Substitutions at a nanobody interface with ribosomal protein uL11

The target is large ribosomal subunit protein uL11 from Aeropyrum pernix: MVKGSQVKPSTTELLLKAVSAKAPSGDPIHQKIGDLPFEKIVEIAIEKKPDLLAKTLKAAVKTILGSARSIGVTVDGKDPKEVTRQVDEGVYDAVLAKYEEKWEEAEG

The starting binder is a nanobody of 116 residues: QLQLVESGGGLVQAGGSMRLSCAASGSISGYVMGWHRQAPGKQRELVAAIAPGSTYYDDSVKGRFTISRDNTKNTVYLQMNSLKVEDTAVYYCARKTFPYPPGLYWGQGTQVTVSS

Here is the predicted structure of the unmutated complex.
Amino acid sequence: MVKGSQVKPSTTELLLKAVSAKAPSGDPIHQKIGDLPFEKIVEIAIEKKPDLLAKTLKAAVKTILGSARSIGVTVDGKDPKEVTRQVDEGVYDAVLAKYEEKWEEAEG
Amino acid sequence: QLQLVESGGGLVQAGGSMRLSCAASGSISGYVMGWHRQAPGKQRELVAAIAPGSTYYDDSVKGRFTISRDNTKNTVYLQMNSLKVEDTAVYYCARKTFPYPPGLYWGQGTQVTVSS
């Protein structure tokens, strides 16, 4: 019996749905297609845990931020590059603590 | 092995105030510390967290609760003001997993009961 497969949404598809956009920006630097709160990035990271190589929530979040940047999505009104730097500096550590158990419980 | 011991819980009337303390047996400097609570029949939830450069509060407690820390005493505090009956729960101190895994440690909890 061949195992059935179901394709989960890609990171790009989840980001586009979250900002209600039809397609990635053709010029992500100069033409933004939407903005997301940081916590939505965390939720997407947890949903994608089985498909990510990241071993920690912080690493997974940075991966989602990279995808957001590549398609023209800002986070908390900022370029995802700046948000990534702030994640590295610990600015979001307290809010990330909210999701620690959900991350540990997710399959991946 | 890090140990966390909560204290300061008890019975308080609605509208009152209470301060919880969490004494750690080792350094908490550089870690994220959190206060969670668990009401009967509910999942344990994060109430507040403190990191070296930031704090987080659940919406249900913003403006009423304040988390703080004293790294020289390895102690974390939760100041709870304007208490409501729905704040009744066992409150747990935790040292969260980052920046250094594996680091999630829980205290034994302290009961807070808010009477009308």
């Amino acid at each position: 019996m061949v195992k059935g497969s179901q394709v989960k949404p890609s990171t790009t598809e989840l980001l586009l749905k979250a900002v209600s956009a039809k397609a990635p920006s053709g010029d992500p630097i100069h033409q933004k297609i939407g903005d997301l709160p940081f916590e939505k990035i965390v939720e997407i990271a947890i949903e994608k845990k089985p498909d990510l190589l990241a071993k920690t929530l912080k690493a997974a979040v940075k991966t989602i931020l990279g995808s957001a940047r590549s398609i023209g999505v800002t986070v908390d009104g900022k370029d995802p590059k700046e948000v990534t730097r702030q994640v590295d500096e610990g600015v979001y550590d307290a809010v990330l603590a909210k999701y620690e158990e959900k991350w540990e419980e997710a399959e991946g | 092995q890090l140990q966390l011991v909560e204290s300061g819980g008890g019975l308080v009337q609605a509208g009152g105030s209470m301060r919880l303390s969490c004494a750690a047996s080792g350094s908490i400097s550089g870690y994220v510390m959190g206060w969670h609570r668990q009401a009967p029949g509910k999942q344990r939830e994060l109430v507040a967290a403190i990191a070296p450069g930031s704090t987080y509060y659940d919406d249900s407690v913003k403006g009423r609760f304040t988390i703080s820390r004293d790294n020289t005493k390895n102690t974390v505090y939760l100041q709870m003001n304007s208490l409501k009956v729905e704040d009744t729960a066992v409150y747990y101190c935790a040292r969260k997993t980052f920046p250094y895994p594996p680091g999630l440690y829980w205290g034994q909890g302290t009961q807070v009961t808010v009477s009308s």

The site is a mostly helical stretch of the target, where small hydrophobic side chains (A94, V95, A97) lie among charged ones (D93, K98, E100). Binder residues A49, A51 and Y56 of CDR2 gather around target A94, framework residue L46 rests against target A97 and K98, and CDR3 reaches target E100. Numbering is sequential along each chain and follows no antibody scheme.

All structures and outcomes here are computed, and none is a laboratory measurement. Each step modifies, and is compared with, the best design so far, called the parent sequence.

Step 1. K96→N replaces a CDR3 lysine that lies against target A97 and forms a salt bridge with target E100. Predicted affinity is lower, and the parent sequence stands. The variant cannot be placed on the target with confidence. Asparagine, shorter and uncharged, may be unable to engage the glutamate.

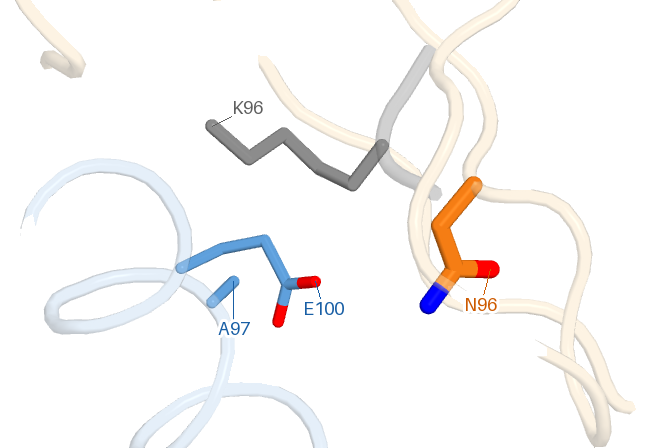
K96→N beside target A97 and E100, with the old side chain gray, the new one orange and target residues blue. These views use one predicted model apiece and draw its polar contacts as dashes; some don't hold up in repeat predictions, and the text doesn't count them.

Step 2. S54→L alters a CDR2 serine that hydrogen-bonds to the backbone of target V91. The substitution is predicted to be deleterious and is dropped. No reliable binding geometry emerges, plausibly because leucine lacks the hydroxyl and adds bulk close to the target backbone.

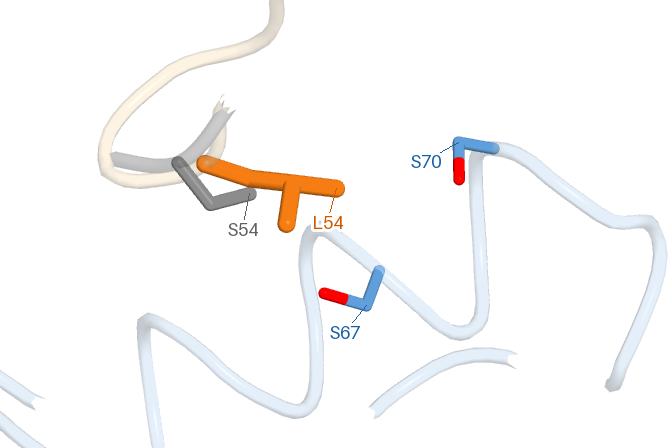
S54→L near target S67 and S70, with the old binder laid onto the new pose.

Step 3. G53→R + K96→H changes a CDR2 glycine with no persistent target contact, together with the lysine paired with target E100. Predicted affinity is much higher, and both substitutions enter the parent sequence. R53 grazes target E89, G90 and V91, while H96 sits against target A97 and hydrogen-bonds to E100. Binder F98 loses contact with target D93. Histidine may suit this spot by combining a compact ring with a polar group, but the gain cannot be assigned to either substitution alone.

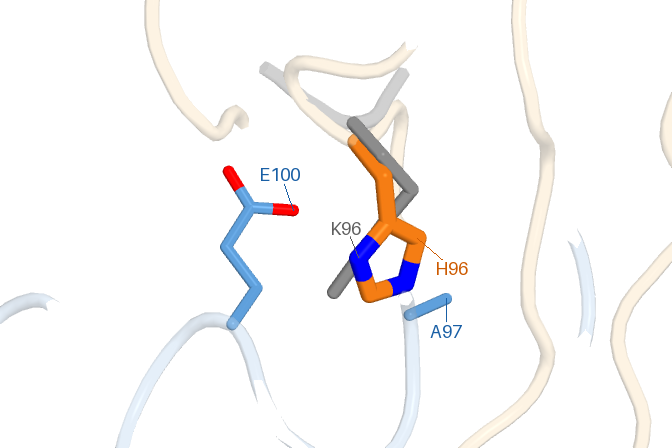
K96→H with target A97 and E100.

Step 4. T97→R + L104→R places two arginines in CDR3. T97 hydrogen-bonds to target E100 through both backbone and side chain, and L104 leans on target E100 and E101. The pair is predicted to be neutral and is not retained. R97 keeps the backbone bond and forms a salt bridge with target E104, while R104 pairs with target E100 and E101. Elsewhere, binder V32 and F98 gain contacts, but L46 and F98 leave target A97, and framework R44 loses its salt bridge to target E101. These gains and losses may cancel.

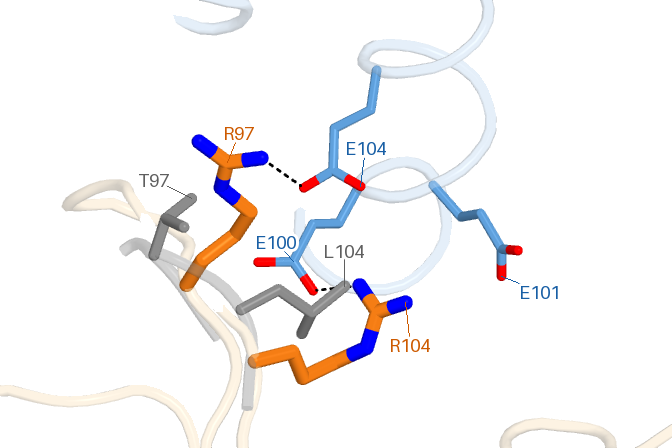
T97→R + L104→R with target E100, E101 and E104.

Step 5. H96→R exchanges the histidine that contacts target A97 and E100 for a longer, positively charged residue. Predicted affinity is far lower, so histidine stays. The modelled complex is too uncertain to show new contacts. Positive charge alone appears insufficient here, and the large guanidinium group may not fit against the helix.

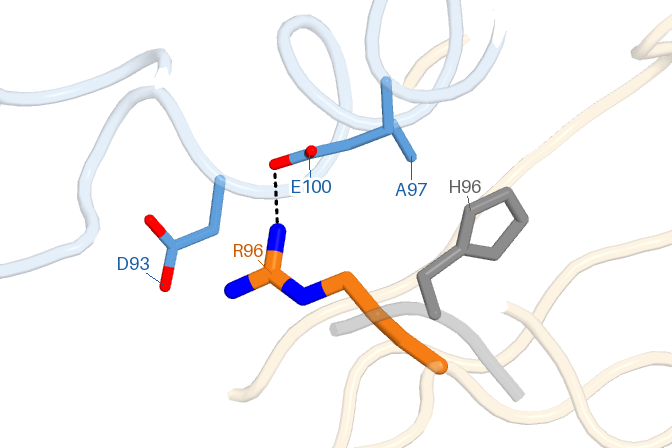
H96→R with target D93, A97 and E100.

Step 6. L104→R, now alone, replaces the leucine lying against target E100 and E101. It is predicted to be beneficial and is carried forward. Arginine preserves that packing and adds salt bridges to target E100 and E104, so its long chain and charged tip probably complement this acidic patch. Comparison with step 4 suggests that T97→R offsets the benefit.

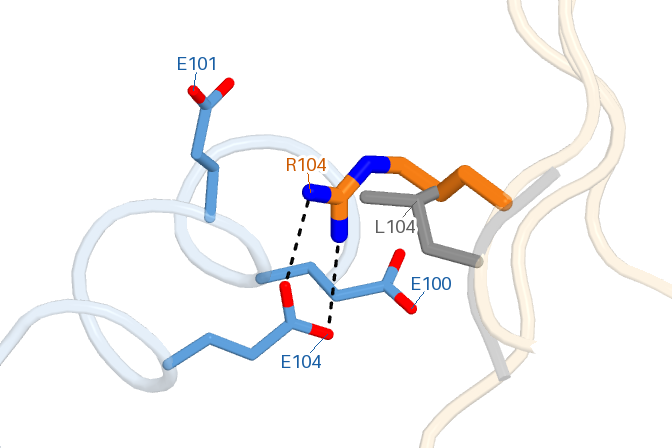
L104→R with target E100, E101 and E104.

Step 7. F98→L removes a CDR3 aromatic ring that touches target D93 and L96. Predicted affinity is essentially unchanged, and the parent sequence is kept. L98 contacts target L96 and E100, with a backbone hydrogen bond to the latter. Binder H96 gains packing against that glutamate as R104 loses it. The ring therefore seems dispensable.

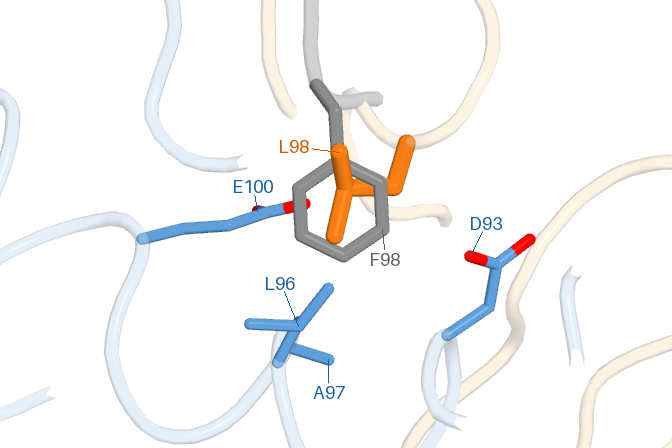
F98→L with target D93, L96, A97 and E100.

Step 8. R53→L puts a hydrophobic side chain in place of the CDR2 arginine resting on target E89. The prediction is deleterious, and arginine remains. L53 lies against target G90 and V91, while neighbouring binder S54 loses its packing on V91. Binder H96 and F98 gain contacts with target E100 and L57, respectively. The cost may reflect a shifted fit or the removal of a positive charge near target E89, although the contacts do not settle the cause.

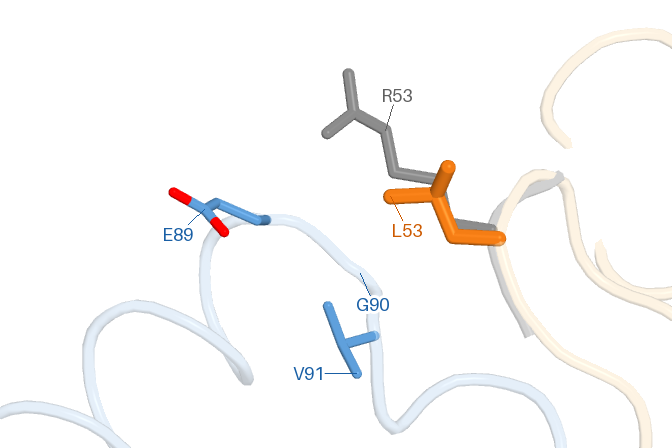
R53→L with target E89, G90 and V91.

Step 9. R104→Y substitutes an aromatic residue for the arginine that touches target E101 and forms salt bridges with E100 and E104. Predicted affinity falls sharply, and the variant is set aside. Tyrosine touches and hydrogen-bonds to target E100 but cannot form ion pairs. Binder P99 and Y100 now meet target T56, and P101 meets target E104, whereas V32, A51 and S54 lose packing around target V91 and D93. Loss of charge complementarity, with an accompanying shift of the binder, is the likely explanation.

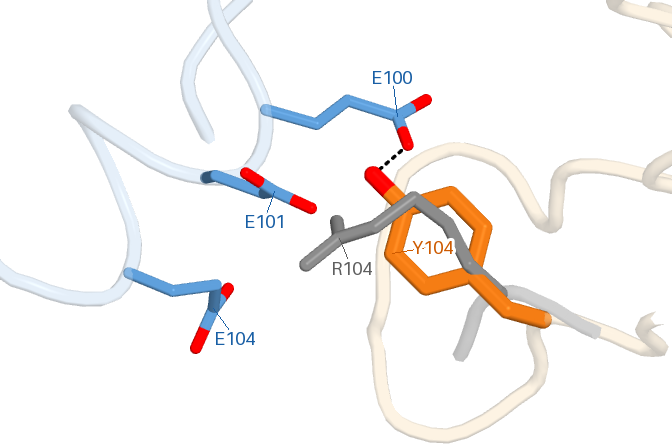
R104→Y with target E100, E101 and E104.

Step 10. F98→S trades the phenylalanine against target D93 and L96 for a small polar residue. Predicted affinity is slightly higher, and serine joins the parent sequence. S98 makes no consistent contact with the target, so direct interactions do not explain the gain. As in step 7, the ring appears unnecessary.

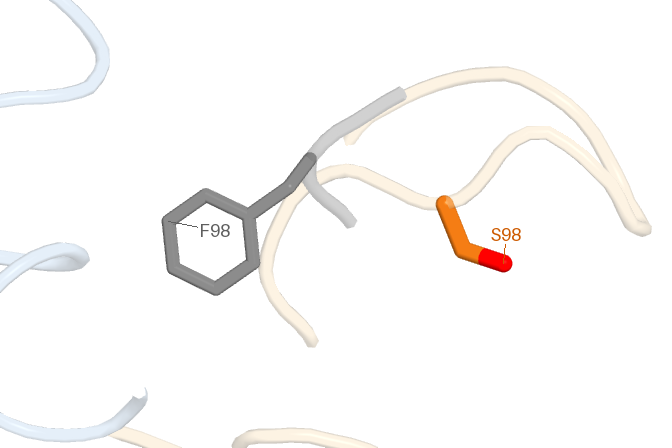
F98→S, with the old binder laid onto the new pose and no target residue close enough to be drawn.

Step 11. H96→G removes the side chain that sits on target A97 and E100 and hydrogen-bonds to the glutamate. This is predicted to be strongly deleterious and is not adopted. Glycine has no stable contact, and the loss spreads: binder T97 gives up its backbone bond and packing with target E100, and R104 exchanges its salbridge-forming contact with that residue for a bond to its backbone. Histidine may thus help to hold CDR3 in place, a role for which flexible glycine is poorly suited.

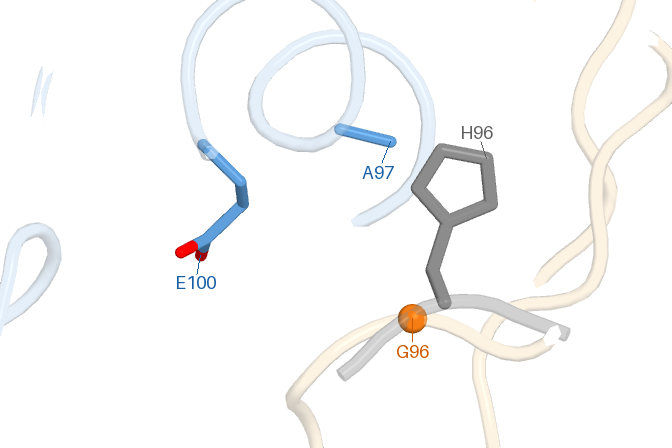
H96→G with target A97 and E100.

Step 12. V32→W + R104→T enlarges a CDR1 valine that only brushes target D93, A94 and A97, and shortens the arginine now paired with target E100, E101 and E104. Much lower predicted affinity leaves the parent sequence as it is. The binder has no dependable placement. Tryptophan may crowd the helix and threonine cannot form the salt bridges, but their effects are not separable.

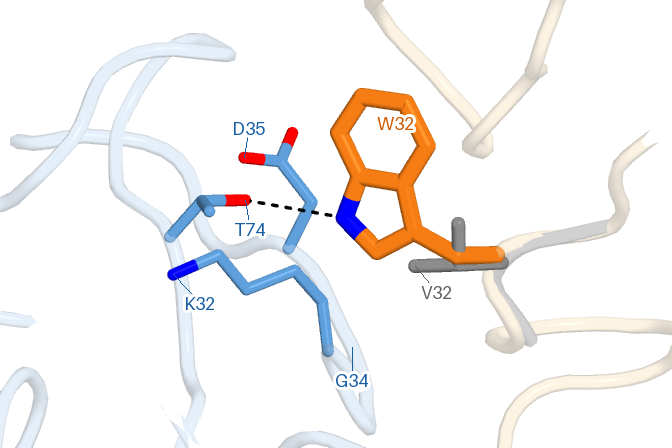
V32→W near target K32, G34, D35 and T74, with the old binder laid onto the new pose.

Step 13. H96→P + R104→Y alters both the histidine on target A97 and E100 and the arginine at the glutamate cluster. The combination is predicted to be highly deleterious, and neither substitution is kept. New contacts cannot be assigned with confidence. Proline may distort the loop, but tyrosine alone is costly in step 9, so the share due to proline is unknown.

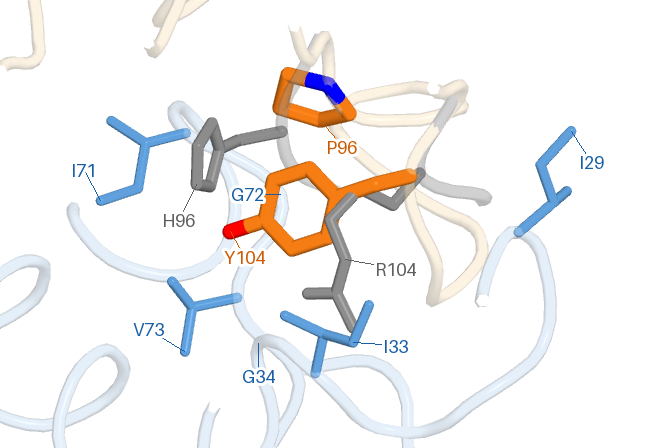
H96→P + R104→Y near target I29, I33, G34, I71, G72 and V73, with the old binder laid onto the new pose.

Step 14. R53→L recurs, now with serine at binder position 98 and with the arginine only lightly touching target E89, G90 and V91. It is predicted to be neutral, and the parent sequence is retained. L53 rests on target V91, binder S54 loses its packing there, and T97 loses its hydrogen bonds to target E100. The contacts do not explain why these losses are tolerated. Read with step 8, the result suggests that the value of R53 depends on the surrounding sequence.

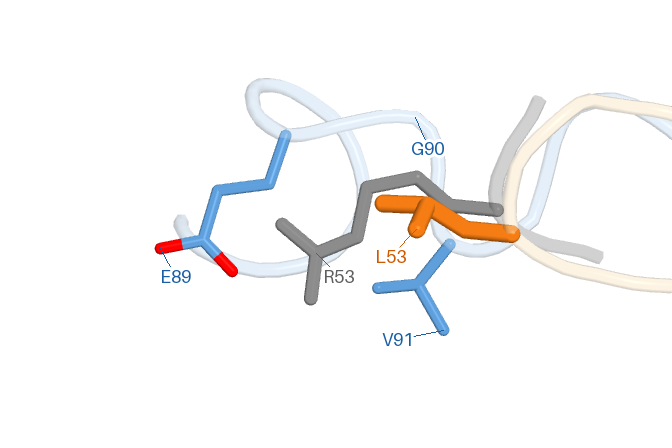
R53→L with target E89, G90 and V91.

The best design overall carries G53→R + K96→H + F98→S + L104→R: QLQLVESGGGLVQAGGSMRLSCAASGSISGYVMGWHRQAPGKQRELVAAIAPRSTYYDDSVKGRFTISRDNTKNTVYLQMNSLKVEDTAVYYCARHTSPYPPGRYWGQGTQVTVSS

Its predicted affinity is far higher than that of the starting binder, and its interface is modelled with moderate confidence.

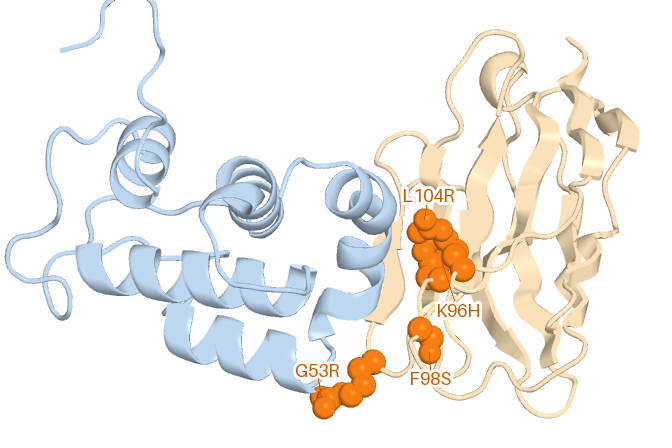
The final complex, with the target pale blue, the binder pale orange and the side chains that differ from the start as orange spheres.

The predictions favor a binder that covers the target's small hydrophobic residues and meets its glutamates with well-placed polar groups. At binder position 104 they favor arginine, which pairs with target E100, E101 and E104, alongside framework R44 at target E101. At position 96 they favor histidine, which rests on target A97 and joins binder T97 in hydrogen-bonding to target E100. Binder L46, A49, A51 and Y56 supply the packing around target A94 to K98, although none is varied here, and small, polar S54 bonds to the target backbone.

Positions 53 and 98 appear more permissive: arginine matches or exceeds leucine at the first, and serine is slightly preferred to phenylalanine at the second. The predictions disfavor asparagine, arginine or glycine at 96, leucine at 54 and tyrosine at 104. Tryptophan at 32, proline at 96 and threonine at 104 also warrant caution, although each is seen only within a pair of substitutions.